The target was a DUF192 domain-containing protein from Actinomycetes.

Target sequence: MARWRDGHGTLTVHRPGGEVCVPVELAVSYRARTRGLLGRDAVQGALLLSPAASVHTFGMRMAIDVAYLDRSLRVLAVRTMAPGRLGLPRLRSRHVLEAGAGVMAGWGLVAGVSVSVG

Starting minibinder sequence: MEKAREVYESLSEEEREELAKKIRELKKIIAKMPQGHVDLKTWVKLVLKLTDGNFELAEKFLYSLGYNPEQEGLLDPEQEEFVEKVIEELKKQ

The two are predicted to dock like this:
Amino acid sequence: MARWRDGHGTLTVHRPGGEVCVPVELAVSYRARTRGLLGRDAVQGALLLSPAASVHTFGMRMAIDVAYLDRSLRVLAVRTMAPGRLGLPRLRSRHVLEAGAGVMAGWGLVAGVSVSVG
Amino acid sequence: MEKAREVYESLSEEEREELAKKIRELKKIIAKMPQGHVDLKTWVKLVLKLTDGNFELAEKFLYSLGYNPEQEGLLDPEQEEFVEKVIEELKKQ
């Protein structure tokens, strides 16, 4: 059983046509999850927030894509969020991925797809 | 469900302004917390504080908070489930 720590890894998207791998930053500590993407002008790859069931974009200057993941790392939903918004929680979400707006579609991140982190 | 749209559209301009103030207060509180798992009981406490325990106002507040005009004001079913759970917990108080 792998336990995540703050740092960097690889996100693998297990789509039917083959796997897509992108860099991912892990934010699992209290400080890292509080910071999120704040103070960043750009995101390379993805940011994983865990545990997480909701996201806000307060203080952001750009829109982002957000994917909600259940306990089994299956995508529950993918949304694009404008700056200054608060997303209501999803009760089944245990993790949240963030990326630049419009990017997750290119990775094949859609509801029902599974991911892994290594 | 159309509950979110119906609730939001029923608000007067004065009600919308007052709820906007409460939403801004919530944003300040949430901004100081970790992104992530704010459990249901914590949400109930925040809503009780911001609405002084008024269930009708709490319902209006939650639906106003979740209202997204880009999606015609509809909440996803999962978001509606969350609102219903918060209201259920408020009634146990």

All structures and outcomes below were predicted by a structural model and have not been verified by experiment.

The first design carried A31Q+M33S+E81F+F82I. Originally, binder A31 lay against target F58, M33 grazed target T34, E81 paired with target R92, and both E81 and F82 contacted target L91, with F82 also reaching P89. Our calculations indicated that these mutations strongly disfavored complex formation. No reliable pose emerged, so the responsible mutation could not be identified, and the starting design remained the current lead.

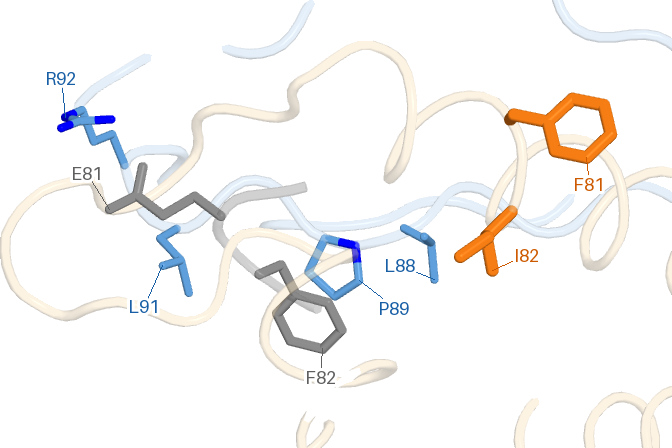
F82I and E81F overlaid on the earlier pose near target L88, P89, L91 and R92, with old side chains gray, new ones orange and target residues blue. Here and below, any dashes link polar atoms that lie close in one sampled model; only those that persist from model to model count as bonds in the text.

In K28E+H37E+Q71L+E78A, only binder E78 had made a steady contact, a salt bridge to target R90. Following these mutations, the target was predicted to be bound far worse than by the current lead. The model could not place this binder with confidence. Losing the charge pair may have contributed, but it was not tested alone.

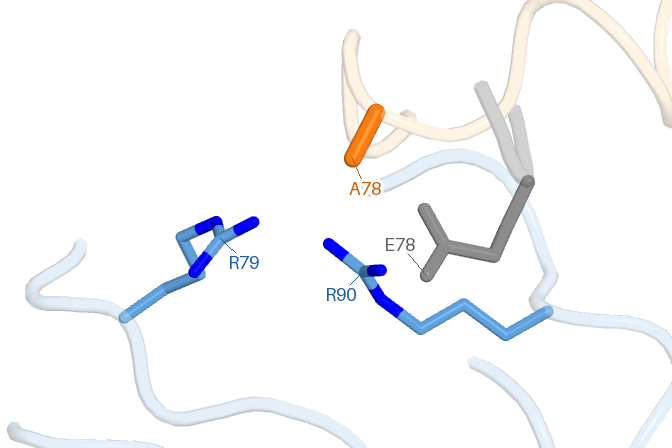
E78A overlaid on the earlier pose near target R79 and R90.

The combination K27R+P34N+D76E+E81D altered binder residues that had touched the target at F58 (K27), Y30 and R33 (P34), R79 and R90 (D76), and L91 and R92 (E81). This design was a much weaker predicted hit than the current lead. Although every charge was conserved, no dependable pose was found, suggesting that side-chain geometry or the rigidity of proline also mattered.

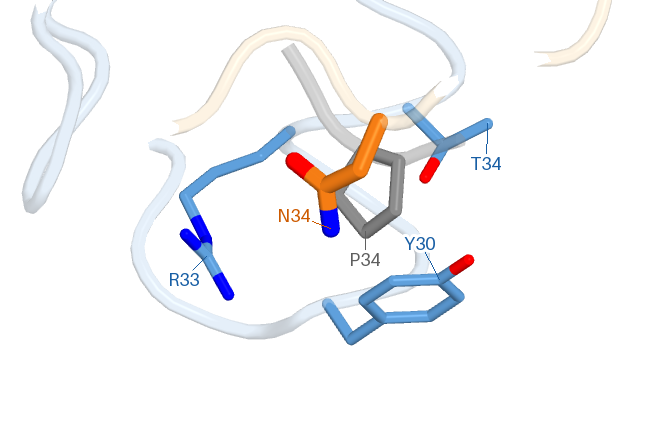
P34N beside target Y30, R33 and T34.

L65I+P69L changed the binder's fourth helix, where L65 had rested on target L88 and P69 had no lasting contact. The pair left the design a stronger predicted binder, and it became the current lead. I65 retained the L88 contact, while L69 packed against target L86 and formed a backbone hydrogen bond with it. Binder N68 and E70 also engaged target R85, G87 and L88. Replacing proline frees a backbone amide, which plausibly helped, although neither mutation was isolated.

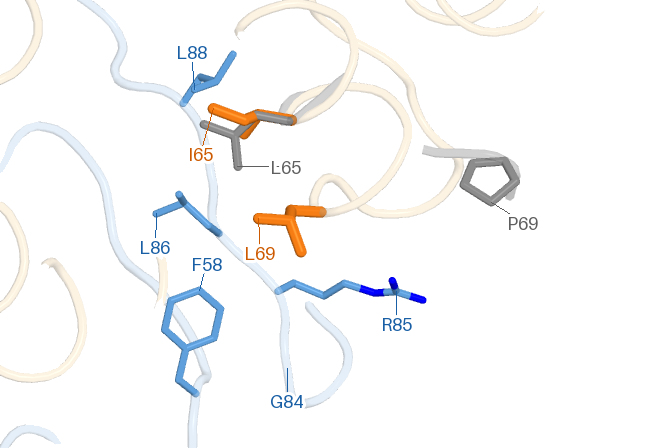
P69L and L65I near target R85, L86 and L88, with the old binder overlaid on the new pose.

Q35H+F82Y came next. Binder Q35 had hydrogen-bonded to the backbones of target R33 and H56 and contacted L49 and V55, while F82 covered target L88, P89 and L91. Our calculations indicated that the mutations disfavored complex formation relative to the current lead. H35 lost the bond to R33, and Y82 lost L88. A rigid imidazole or an added hydroxyl may have fitted these sites less well.

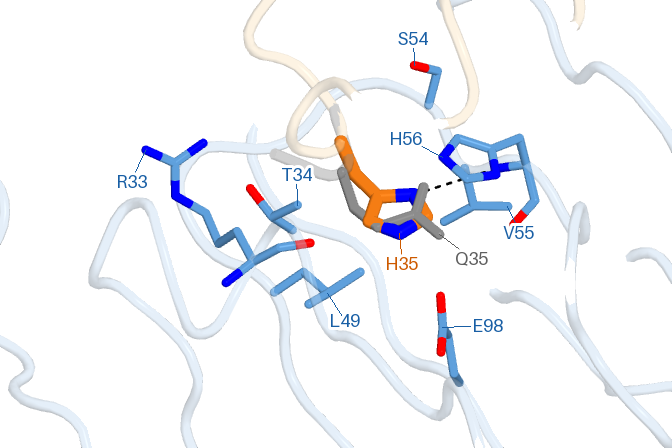
Q35H among target R33, L49, V55 and H56.

P34W replaced a binder loop proline that had sat against target Y30 and R33. Following this mutation, the target was expected to be bound worse than by the current lead. The tryptophan kept those contacts and added target T34, but neighboring binder Q35 lost target V55. Its bulk, or the loss of proline's backbone constraint, probably unsettled the loop.

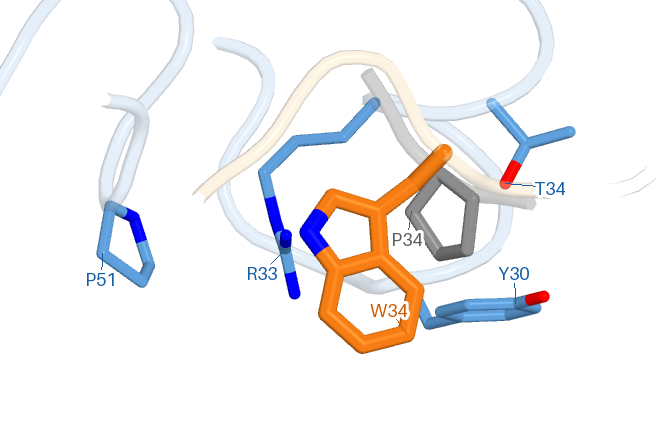
P34W beside target Y30, R33 and T34.

Before I65Y+N68R, binder I65 had contacted target L88, and N68 had hydrogen-bonded through its backbone to target R85. The resulting binder was a weaker predicted hit than the current lead. Y65 gained a hydrogen bond to the backbone of target L86, but R68 found no steady partner and binder L69 lost its own backbone bond to L86. The new contacts apparently did not compensate for those displaced.

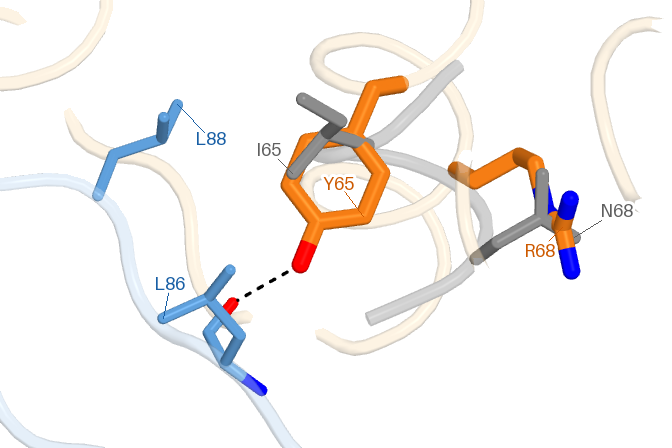
I65Y and N68R near target L86 and L88.

G36F+H37R+D39T+W43F remodeled the binder's central loop and third helix. G36 had formed a backbone hydrogen bond with target S54, H37 had brushed target R33, D39 had no stable partner, and W43 had spanned target L86, L88 and P89. These mutations yielded a stronger predicted binder and were carried forward in the current lead. The pose shifted: F36 lay across target Y30, R33 and T34, R37 and T39 made only glancing contacts, and F43 kept L88. Binder I30 and M33 gained backbone hydrogen bonds to target H56. Aromatic packing on the target helix was a plausible benefit, but could not be separated from the other changes.

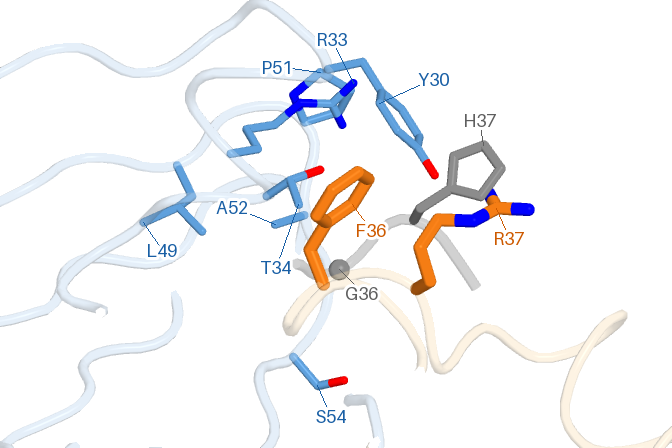
G36F and H37R near target Y30, R33, T34 and S54.

The next design was I30V+F36G+E78S+F82L. Binder I30 had contacted target H56, F58 and L86, F36 the target helix, E78 target R90 and R92, and F82 target L88 and P89. Our calculations indicated that this set strongly disfavored complex formation compared with the current lead. In a shifted pose, V30 lost L86, G36 exchanged helix packing for backbone bonds to target A53 and S54, S78 traded its salt bridge for a hydrogen bond to target R79, and L82 lost P89. Shrinking all these side chains together likely removed too much contact surface.

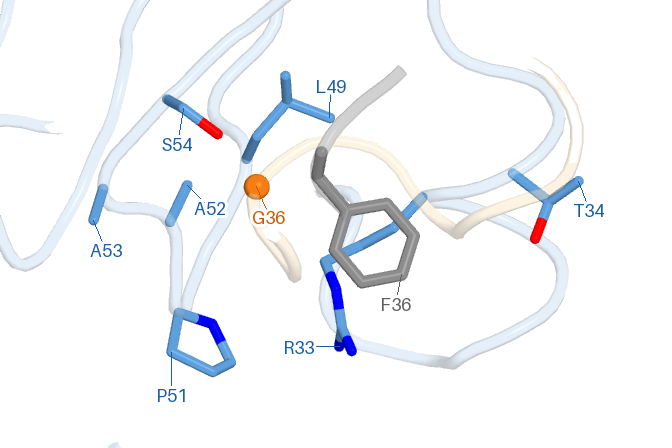
F36G near target R33, T34, A53 and S54.

E72M altered a binder glutamate that had only skimmed target R85. Following this mutation, the target was predicted to be bound far worse than by the current lead. Methionine touched R85 just as lightly, while binder P34, Q35 and L69 lost contacts elsewhere. Removing a negative charge near an arginine may have been costly, though the local contacts did not account for so large an effect.

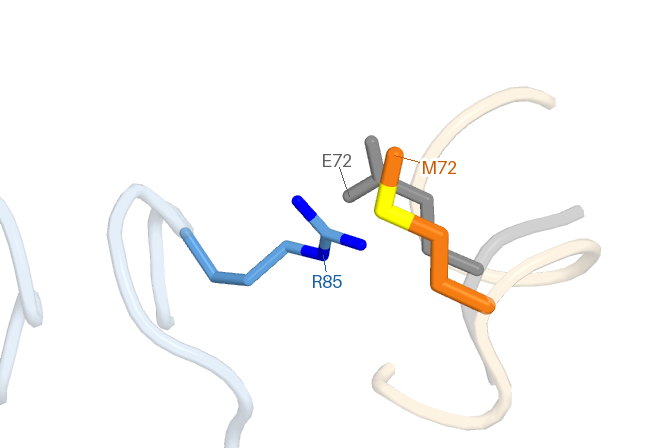
E72M beside target R85.

Q79S shortened a residue in the binder's last helix that had hydrogen-bonded to the backbone of target L88 and lain against L88 and R90. The binder with Q79S was a much weaker predicted hit than the current lead. Its placement was uncertain. Serine was probably too short to reproduce either the hydrogen bond or the packing of glutamine.

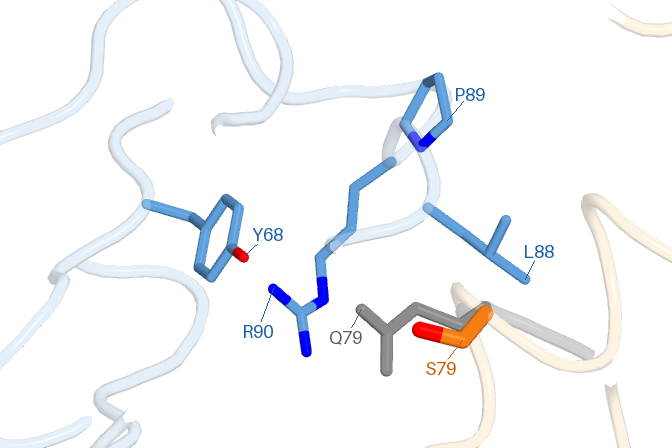
Q79S near target L88, P89 and R90.

D76Y replaced the binder loop aspartate that had bridged target R79 and R90. It left the design a far weaker predicted binder than the current lead. No convincing pose remained. A compact carboxylate likely suited these arginines better than a bulky, neutral ring.

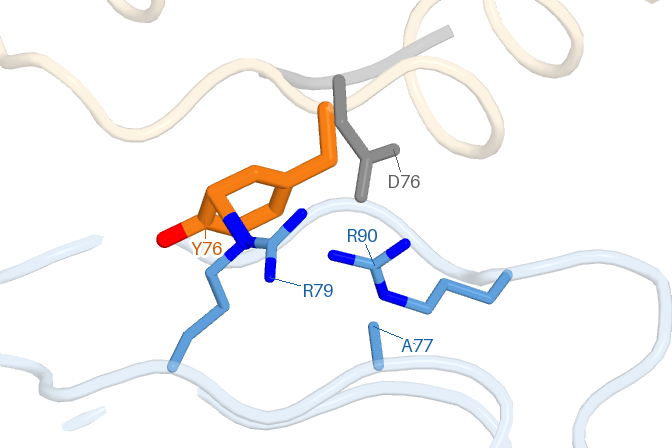
D76Y near target R79 and R90.

E78D trimmed one methylene from a binder residue that had leaned on target R90 and paired with R92. Our calculations indicated that it strongly disfavored complex formation relative to the current lead. Yet D78 formed salt bridges with both arginines. Further away, binder P34 lost its bond to target H56 and L69 its packing on target L86. The local contacts did not explain the result, although aspartate's lower helix propensity might have played a part.

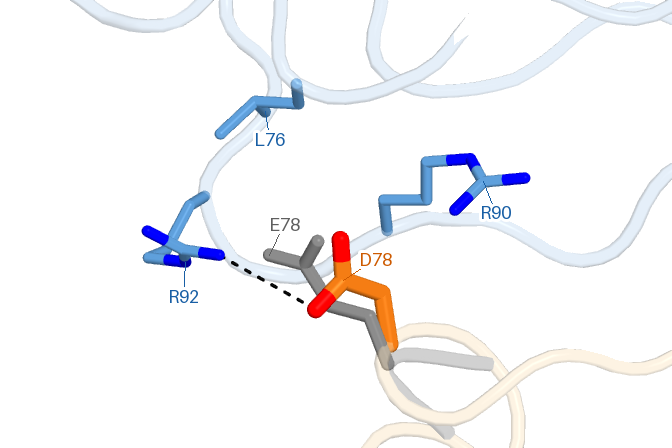
E78D near target R90 and R92.

L75F changed a binder loop leucine that had scarcely reached target L88. Following this mutation, the target was predicted to be bound far better than by the current lead, which this design replaced. F75 packed against L88, and binder E72 gained contact with target R85. The larger ring probably closed a gap beside the target's hydrophobic loop.

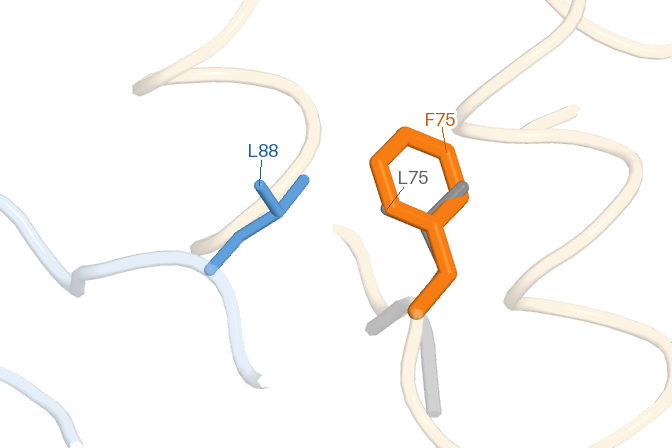
L75F beside target L88.

In F36L+E81L, binder F36 had covered target Y30, R33 and T34, whereas E81 had only a marginal contact with target L91. This design was a much weaker predicted hit than the current lead. L36 lost T34, L81 gained nothing, and binder Q35 lost target R33 and L49. Leucine may have covered the helix less well than phenylalanine, but removal of the E81 charge could also have contributed.

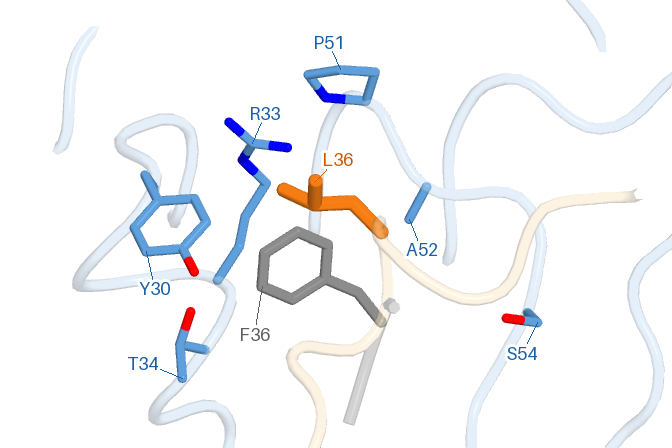
F36L near target Y30, R33 and T34.

V38L+F75V+D76E+K85F affected binder residues that had contacted the target at S54, L86 and P89 (V38), L88 (F75), R79 and R90 (D76), and L91 (K85). The set left the design a far weaker predicted binder than the current lead. The model settled on no trustworthy pose. Shrinking F75 was a reasonable suspect, given the effect of L75F, but any of the mutations could have been involved.

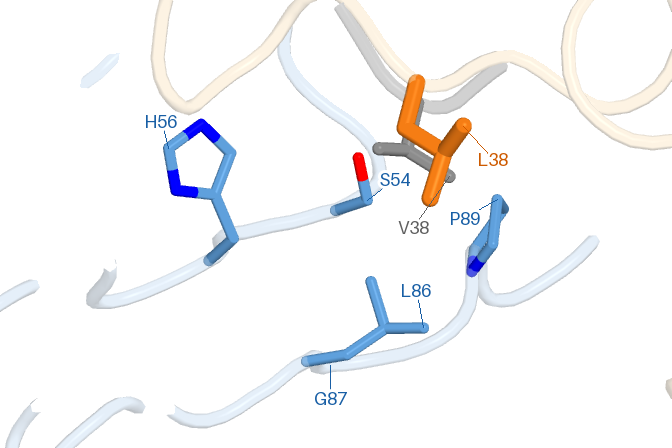
V38L near target S54, L86 and P89.

K85Q replaced a binder lysine that had rested against target L91. Our calculations indicated that it strongly disfavored complex formation compared with the current lead. Q85 lost L91 and only brushed target L88, while contacts of binder Q35 and E72 changed. The long aliphatic portion of lysine may have supplied packing that glutamine could not.

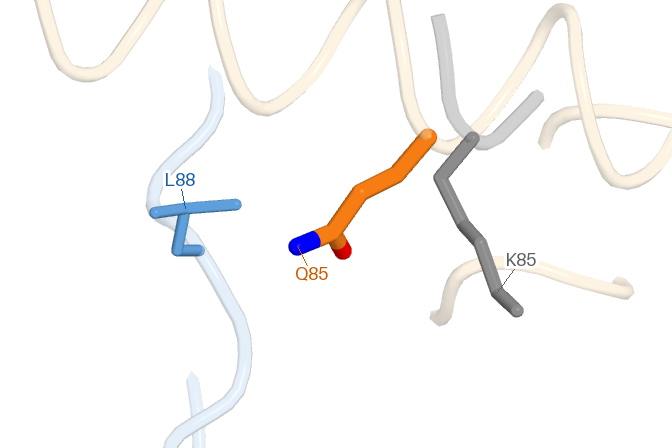
K85Q near target L88, with the old binder overlaid on the new pose.

Before E78Y+E81R, binder E78 had formed salt bridges with target R90 and R92, and E81 had lightly touched target L91. Following these mutations, the target was expected to be bound far worse than by the current lead. Y78 still contacted R90 but lost the salt bridges, R81 remained peripheral, and binder K85 lost L91. Removing negative charges and adding a positive one probably suited this arginine-rich surface poorly.

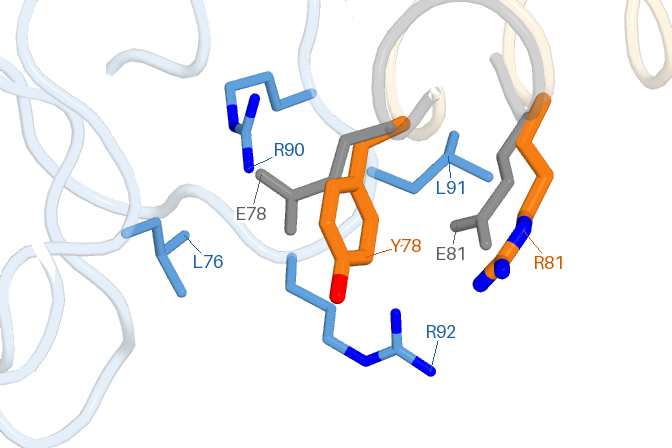
E78Y and E81R near target R90, L91 and R92.

The best design overall combined L65I+P69L, G36F+H37R+D39T+W43F and L75F. It had a confidently modeled interface and was predicted to bind far better than the starting design.

Final sequence: MEKAREVYESLSEEEREELAKKIRELKKIIAKMPQFRVTLKTFVKLVLKLTDGNFELAEKFLYSIGYNLEQEGLFDPEQEEFVEKVIEELKKQ

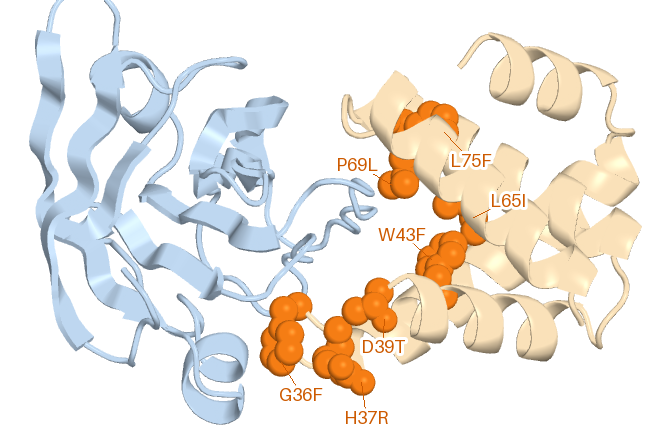
The final complex, with the target pale blue, the binder pale orange and side chains that differ from the start as orange spheres.

Taken together, the predictions favored hydrophobic enclosure of target L86, L88 and P89 by binder V38, F43, L69, F75 and F82, with the clearest evidence for an aromatic ring at position 75. Alongside these, they favored a glutamine at binder position 79 to reach the backbone of target L88, and a lysine at 85 to lie against target L91. In a second region, the preferred arrangement placed binder K27, I30 and A31 against target F58, made backbone hydrogen bonds to target H56, kept Q35 against target L49 and V55, and set P34 and F36 on the target helix around Y30.

The target's arginines were best matched by acidic binder residues: E72 near R85, D76 at R79 and R90, and E78 at R90 and R92. The predictions argued against neutralizing these acids, shortening binder E78 or Q79, or putting tryptophan at position 34. They also cautioned against judging a mutation by its own contacts, since added packing or an added salt bridge could accompany losses elsewhere and weaker predicted binding.